An antibody Fv against an S24 family peptidase

The binder covers a patch of an S24 family peptidase from Gammaproteobacteria that spans an exposed loop, two strands with an adjoining turn, and a short helical segment. Much of this surface is acidic, with hydrophobic side chains lying among the charges. All structures and binding outcomes here are computed predictions, and none has been measured.

Target sequence: MLGTIEDKSPILVDVGITDFVDEGAYVFTWLQHLFVKRVQIHDAEHYLLVSDNKSFEPQKARMEDVHFQAKVLGAWNFRKL

Starting Fv: VH: EVQLVESGGGLVQPGGSLRLSCAASGFTFSDYYMSWVRQAPGKGLEWVSVIYDDGSTYYADSVKGRFTISRHNSKNTLYLQMNSLRAEDTAVYYCARTTKYFAVWGQGTTVTVSS VL: DIVMTQSPSFLSASVGDRVTITCRASQGIYRSRFAWYQQKPGKAPKLLIYAASRLQSGVPSRFSGSGSGTEFTLTISSLQPEDFATYYCQQSQHKTSTTFGQGTKLEIK

Co-folded model of the target and the binder:
């Protein structure tokens, strides 16, 4: 299932994936804010939320606090059209 | 020091009722999903019920309509109200802290349904 | 509902043996929704492996999990006396229900 192109930077998402399937980038809410980040399983009760920005700190989040909206399939690059 | 302690098990006649309690400590209880899992003597594990942090509840078909899971967050306590008990409900009942998995378990409380 | 079938139901093996337990699901399970548990007599179950292949804290490295879709395996690479237990697989594909396999009892000769 292909997703919806989102606002600032076009991304291709699968809105049919609303659960963690495997490590990858996701659209999700956490602490009442919307994020697009890479998500890993940290342990049996936590995800690790990882920014592509290397100046970042990875954030540990409880699994029940993360609500997945879609999985990112790729980014749409204007120049490649 | 995360702990879950079940209580309220005992001997009850078929058709009777019993309420189990699970006292939680060492974590922020209201932040977690909670489940009941049971094990009949000599048998495997059977999931019974879950209560989510938003208050929604789900039940195994074998207990639906007879059992009610609930929680009292300010008392750090999970409950299972069991009505219309049957012999096949005889089991050790565990409470468990729940995500996609059951990472923290109590030691269980025994329910025996017998005439 | 998703039926989880373990094989074998009973297994007898010697210390040092490699042991493999298989869990088959009646429909596909995300790896992230699959786990293994160990239960010793008279004790509560203990999470052993989560997300199909991730070891829970404190679990010895001789345990490993693999598989995807409808077939998952638990392997003990060199059996130890303390591994005498019953092992259960578990799926949580949907938030509305969870099921366990029927269990595999491992006896050590």
């Amino acid at each position: 299932m292909l997703g919806t192109i989102e606002d600032k930077s076009p991304i291709l998402v699968d809105v049919g994936i609303t659960d963690f399937v495997d490590e990858g980038a996701y659209v999700f809410t956490w602490l009442q804010h919307l994020f697009v980040k890479r998500v890993q399983i940290h342990d049996a009760e936590h995800y690790l939320l990882v920014s592509d920005n290397k100046s970042f700190e990875p954030q540990k989040a409880r699994m029940e606090d993360v609500h997945f909206q879609a999985k990112v399939l790729g980014a749409w690059n204007f120049r490649k059209l | 020091e995360v702990q879950l302690v079940e209580s309220g098990g005992g001997l009850v006649q078929p058709g009777g009722s019993l309420r189990l309690s699970c006292a939680a400590s060492g974590f922020t209880f209201s932040d977690y999903y909670m489940s009941w899992v049971r094990q009949a003597p000599g048998k495997g594990l059977e999931w019974v019920s879950v209560i989510y942090d938003d208050g929604s509840t789900y039940y195994a078909d074998s207990v639906k309509g007879r059992f009610t899971i609930s929680r009292h967050n300010s008392k750090n306590t999970l409950y299972l109200q069991m009505n219309s008990l049957r012999a096949e409900d005889t089991a050790v009942y565990y409470c468990a802290r729940t995500t996609k998995y059951f990472a923290v378990w109590g030691q269980g409380t025994t329910v025996t349904v017998s005439s | 509902d998703i039926v989880m079938t373990q094989s074998p139901s009973f297994l007898s093996a010697s210390v040092g043996d490699r042991v493999t337990i298989t869990c088959r699901a009646s429909q596909g399970i995300y790896r992230s929704r699959f786990a293994w548990y160990q239960q010793k007599p008279g004790k509560a179950p203990k999470l052993l492996i989560y997300a199909a292949s991730r070891l829970q804290s404190g679990v010895p490295s001789r345990f490993s999990g693999s598989g995807s879709g409808t077939e998952f395996t638990l392997t003990i690479s060199s059996l130890q006396p303390e591994d005498f237990a019953t092992y259960y697989c578990q799926q949580s594909q949907h938030k509305t229900s969870t099921t366990f396999g029927q269990g595999t009892k491992l006896e050590i000769k």

HC and LC mark the binder's heavy and light chains, each numbered sequentially, and residues with no chain label belong to the target. Each mutant is compared with the working design, the best one up to that point.

1. With lysine in place of LC Tyr50, a framework residue, the binder is predicted to bind far less tightly. The tyrosine lies against Ile41, Asp43 and Ala44, whereas the mutant has no reliable pose. A charge probably sits badly against this partly hydrophobic spot, even with an aspartate nearby.

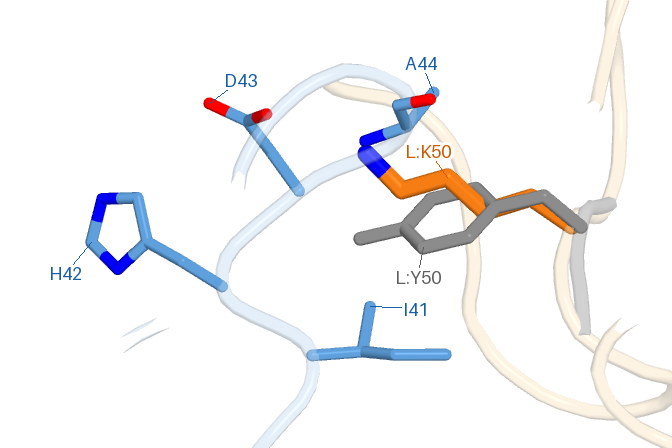
Lysine in place of LC Tyr50, overlaid on the earlier pose near Ile41, His42, Asp43 and Ala44, with the old side chain gray, the new one orange and target residues blue. Only one of the repeated predictions is pictured each time, with dashes for its possible hydrogen bonds; only those that persist from model to model count as bonds in the text.

2. Valine in place of LC Ser32 in CDR-L1, with leucine in place of LC Gln56 in CDR-L2, seems inconsequential for predicted binding. Valine gives up serine's hydrogen bond to the Phe20 backbone but touches Ile41 as well as Phe20, plausibly an even trade. LC residue 56 only grazes Ala44 in either form.

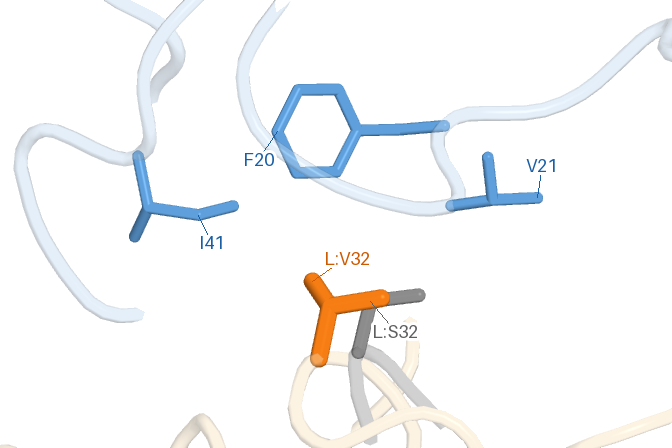
Valine in place of LC Ser32, with Phe20, Val21 and Ile41.

3. The complex with valine in place of LC Arg33 in CDR-L1 and glutamate in place of LC Tyr50 is expected to be far looser. Again no dependable pose emerges. Valine cannot keep arginine's salt bridge to Asp19, and glutamate would put a negative charge near Asp43, so either could be responsible.

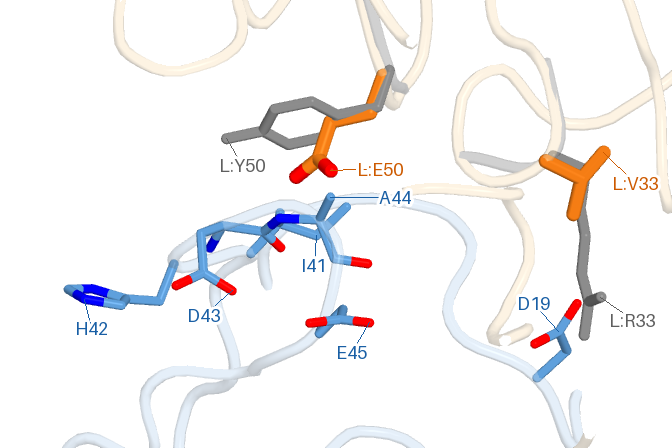
Glutamate in place of LC Tyr50 and valine in place of LC Arg33, overlaid on the earlier pose near Asp19 and Ile41 through Glu45.

4. The mutant with arginine in place of HC Lys100 in CDR-H3 and serine in place of LC Tyr50 binds about as favorably as the working design in the model. Arginine keeps the Asp19 salt bridge and exchanges packing on Met63 for a hydrogen bond to Tyr47, while serine merely brushes Ala44. The ring is thus dispensable in this pairing, which suggests that charge was the trouble at LC position 50, although the arginine may be compensating.

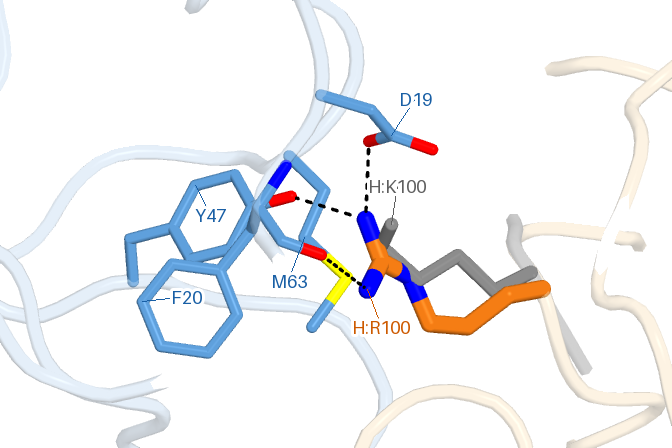
Arginine in place of HC Lys100, with Asp19, Phe20, Tyr47 and Met63.

5. Arginine in place of LC Tyr30 in CDR-L1 leaves the modelled binder about as sticky as before. It retains the contact with Val21 and adds a salt bridge to Asp19. That aspartate already pairs with LC Arg33 and HC Lys100, so another cation may have little to offer.

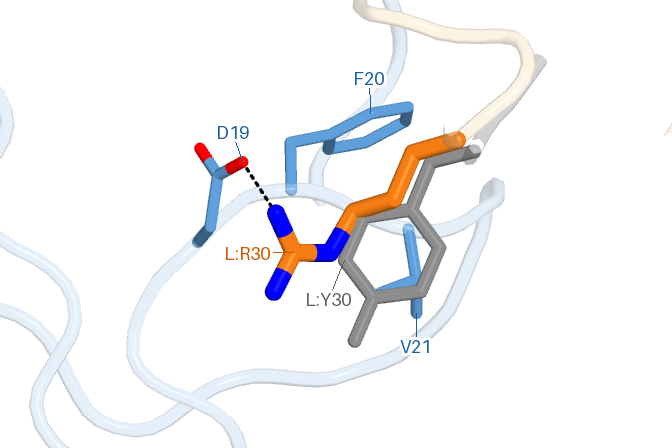
Arginine in place of LC Tyr30, with Asp19, Phe20 and Val21.

6. The predicted effect of threonine in place of HC Ala103 in CDR-H3 is improved engagement. Alanine only rests against Glu45, whereas threonine also reaches Ala44 and hydrogen-bonds to Glu45. A small side chain offering both a methyl and a hydroxyl appears well matched to this turn, and the mutant becomes the working design.

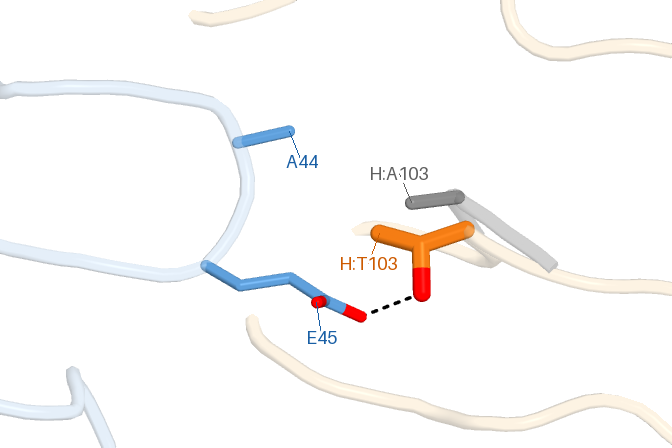
Threonine in place of HC Ala103, with Ala44 and Glu45.

7. With serine in place of HC Thr99 in CDR-H3 and leucine in place of LC His94 in CDR-L3, the binder is predicted to hold more tightly. The contacts do not explain why. Serine keeps the same hydrogen bond to the Ala44 backbone and packing on Glu45, and leucine makes no lasting contact. HC Lys100 even loses its hold on Asp19 and Tyr47, and LC Arg54 its bond to the His42 backbone. Both substitutions are carried forward.

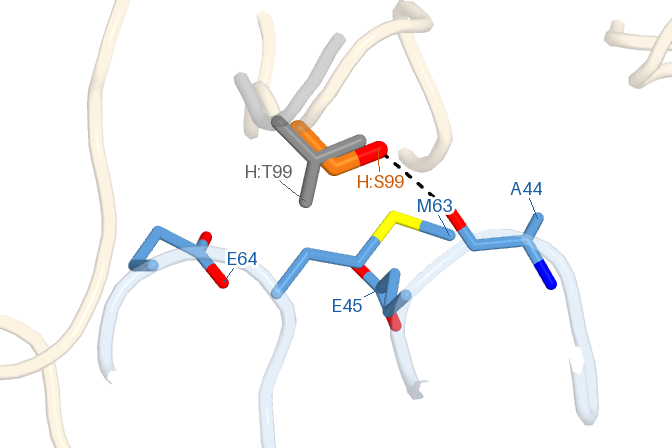
Serine in place of HC Thr99, with Ala44, Glu45, Met63 and Glu64.

8. Glycine in place of HC Asp31 and phenylalanine in place of HC Tyr33, both in CDR-H1, seem to matter little to computed binding. Glycine loses the salt bridge and packing with Arg62 but keeps the backbone hydrogen bond, and phenylalanine lies on Glu64 as tyrosine does. Neither the carboxylate nor the hydroxyl looks essential.

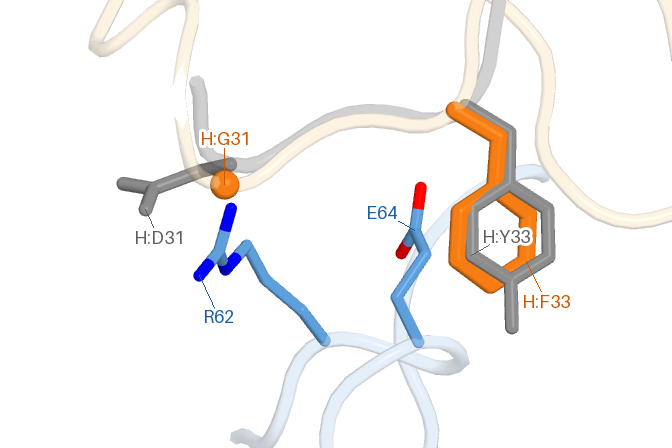
Glycine in place of HC Asp31 and phenylalanine in place of HC Tyr33, with Arg62 and Glu64.

9. The complex bearing glutamine in place of HC Asp53 in CDR-H2 and phenylalanine in place of HC Tyr101 in CDR-H3 is expected to be about as tight as before. Glutamine replaces a close approach of like charges at Asp65 with a hydrogen bond, and phenylalanine still covers Ala44. The chemistry looks better, yet the pair brings no clear gain.

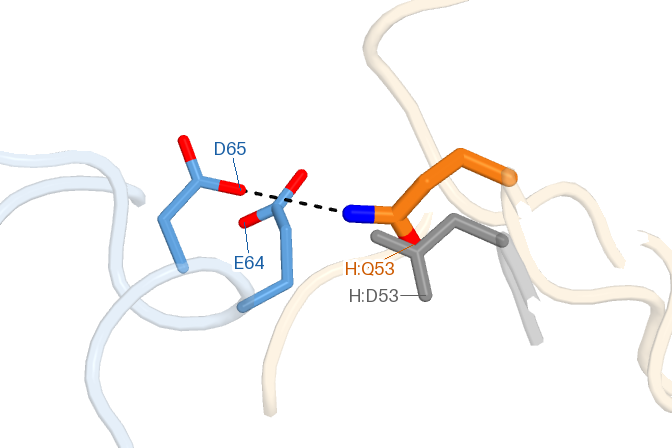
Glutamine in place of HC Asp53, with Glu64 and Asp65.

10. In the model, the mutant with asparagine in place of LC Tyr30 binds about as favorably as the working design. The amide adds a hydrogen bond to the Phe20 backbone and still touches Val21. Meanwhile LC Ser32 stops packing on Phe20 and HC Asp31 loses its Arg62 salt bridge, which may offset the gain.

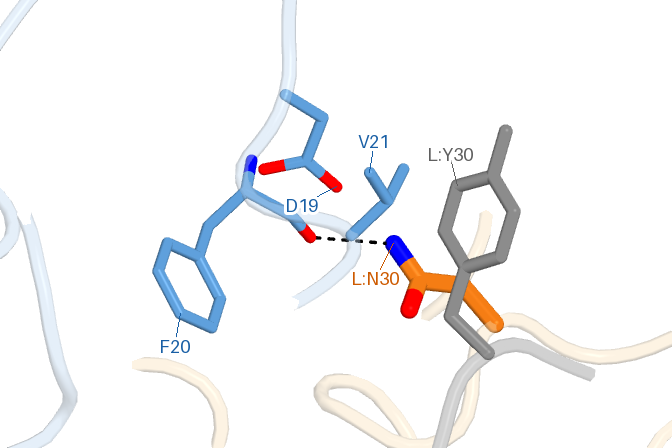
Asparagine in place of LC Tyr30, with Asp19, Phe20 and Val21.

11. Tyrosine in place of LC Arg54 in CDR-L2 makes the binder neither more nor less sticky in the prediction. The ring preserves packing on Ile41 but not the hydrogen bond to its backbone. Elsewhere, HC Asp53 takes over the Arg62 salt bridge from HC Asp31, and HC Lys100 regains Asp19, so the changes may balance.

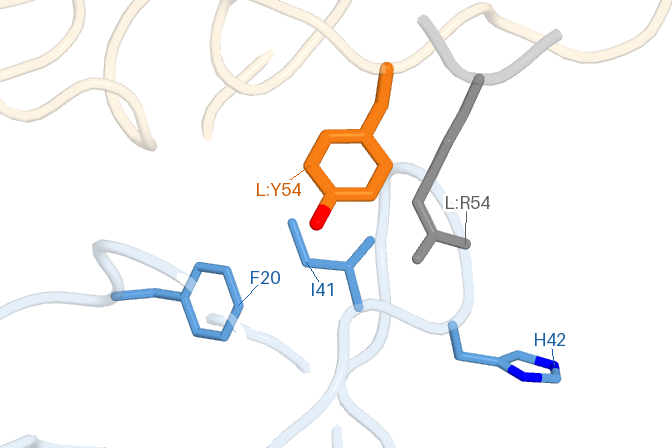
Tyrosine in place of LC Arg54, with Phe20, Ile41 and His42.

12. Serine in place of HC Asp53, with glycine in place of LC Thr96 in CDR-L3, improves predicted engagement. Neither new residue touches the target consistently, but the like charge beside Asp65 is gone and HC Lys100 pairs with Asp19 again. Relief of repulsion cannot simply take the credit, since glutamine removed that charge without benefit; serine's small size or glycine's flexibility may contribute. Both join the working design.

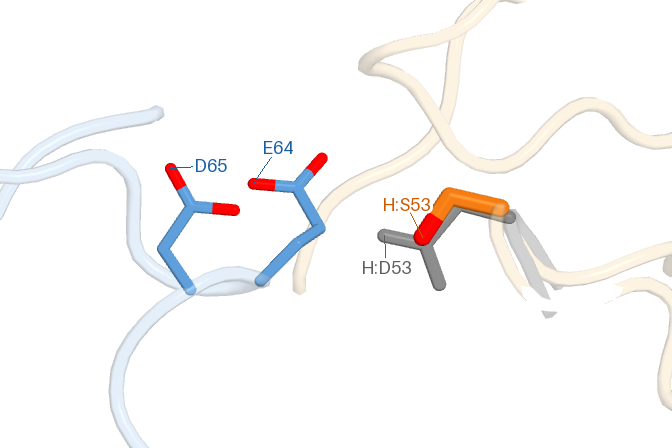
Serine in place of HC Asp53, with Glu64 and Asp65.

13. With lysine in place of HC Arg97 in CDR-H3 and tryptophan in place of LC Tyr30, the binder is predicted to bind less tightly. Lysine still forms the Glu45 salt bridge, and tryptophan lies on Asp19 and Val21 as the tyrosine now does, so the contacts offer little explanation. Arginine's broader charged group may fit better, or the indole may be too bulky.

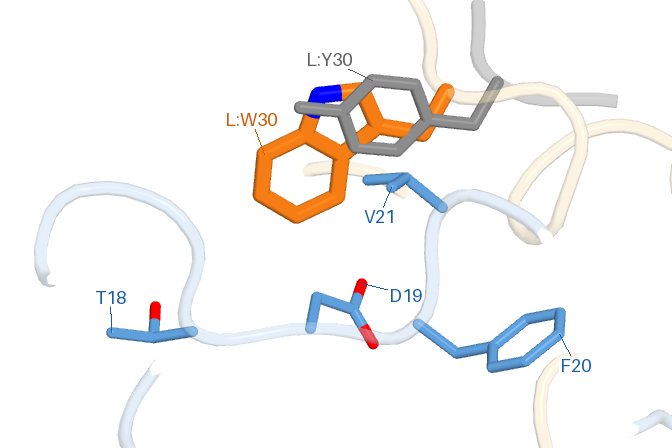
Tryptophan in place of LC Tyr30, with Thr18, Asp19, Phe20 and Val21.

14. Alanine in place of HC Thr103, with tyrosine in place of LC Arg54, seems unfavorable to computed binding. Alanine gives up the Ala44 contact and the Glu45 hydrogen bond, while tyrosine loses hydrogen bonds to the Ile41 and His42 backbone. Because this tyrosine was neutral alone and threonine helped alone, the reversion is the likelier cause.

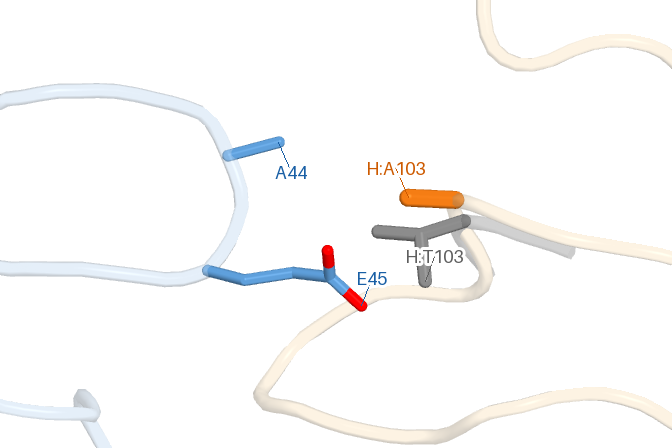
Alanine in place of HC Thr103, with Ala44 and Glu45.

15. The complex with asparagine in place of LC Tyr30 and aspartate in place of LC Lys95 in CDR-L3 is expected to be tighter. Asparagine trades packing for hydrogen bonds to Asp19 and the Phe20 backbone. The aspartate makes no stable contact, but neighboring LC Leu94 now rests on Asp19, and HC Lys100 shifts from Asp19 to Tyr47. Asparagine alone was neutral earlier, so the gain may depend on the aspartate or the intervening changes. Both substitutions are kept.

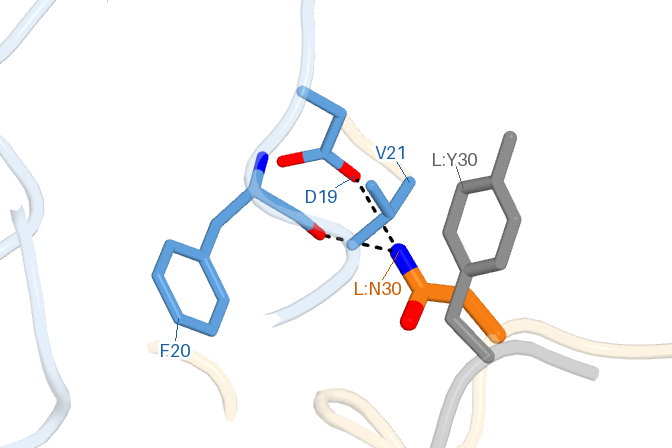
Asparagine in place of LC Tyr30, with Asp19, Phe20 and Val21.

16. The mutant with glutamate in place of HC Tyr32 in CDR-H1 and lysine in place of HC Tyr101 binds far less favorably in the model. Glutamate turns packing on Arg62 into a salt bridge but comes close to the like charge of Glu64. Lysine hydrogen-bonds to the Ala44 backbone yet loses the ring's contact with Met63. HC Ser99 also lets go of Ala44 and Glu45, and HC Asp31 loses its salt bridge. The new polar contacts apparently cannot repay these losses, though the blame cannot be divided between the substitutions.

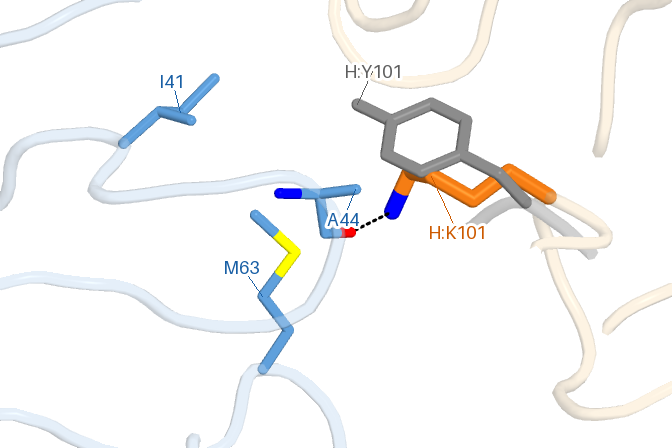
Lysine in place of HC Tyr101, with Ile41, Ala44 and Met63.

The best design overall is mutant 15, which is predicted to bind far better than the starting Fv, with a confidently modelled interface. It carries HC Ser53, Ser99 and Thr103, and LC Asn30, Leu94, Asp95 and Gly96.

Final Fv: VH: EVQLVESGGGLVQPGGSLRLSCAASGFTFSDYYMSWVRQAPGKGLEWVSVIYSDGSTYYADSVKGRFTISRHNSKNTLYLQMNSLRAEDTAVYYCARTSKYFTVWGQGTTVTVSS VL: DIVMTQSPSFLSASVGDRVTITCRASQGINRSRFAWYQQKPGKAPKLLIYAASRLQSGVPSRFSGSGSGTEFTLTISSLQPEDFATYYCQQSQLDGSTTFGQGTKLEIK

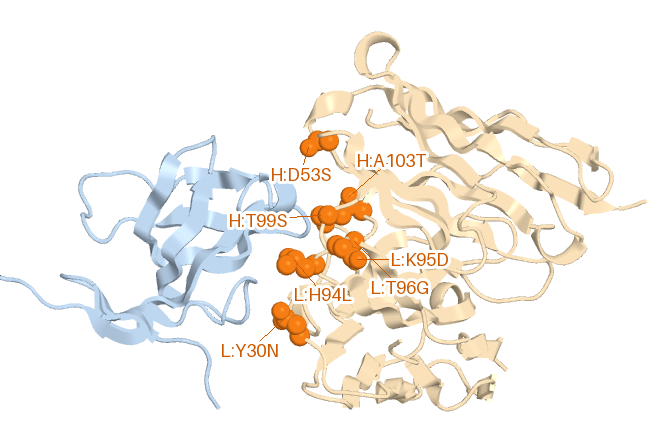
The final complex, with the target pale blue, the binder pale orange and side chains that differ from the start as orange spheres.

The predictions favor a binder that grips the Ala44–Glu45 turn with small hydroxyl side chains at HC 99 and 103, backed by arginine at HC 97. The clearest single gain comes from HC Thr103. Around Ile41, Ala44 and Met63, they favor an uncharged residue at LC 50 and an aromatic ring at HC 101. The Asp19–Phe20 loop is served by LC Arg33 and the hydrogen-bonding LC Asn30 and Ser32, though LC positions 30 and 32 accept alternatives. Near Arg62, Glu64 and Asp65, the favored arrangement has rings at HC 32 and 33 and a small neutral residue at HC 53.

The main thing to avoid is replacing the interface tyrosines at LC 50, HC 32 or HC 101 with charged residues, a feature of every large predicted loss, although only lysine at LC 50 was tested alone. An extra salt bridge does not by itself predict tighter binding on this surface.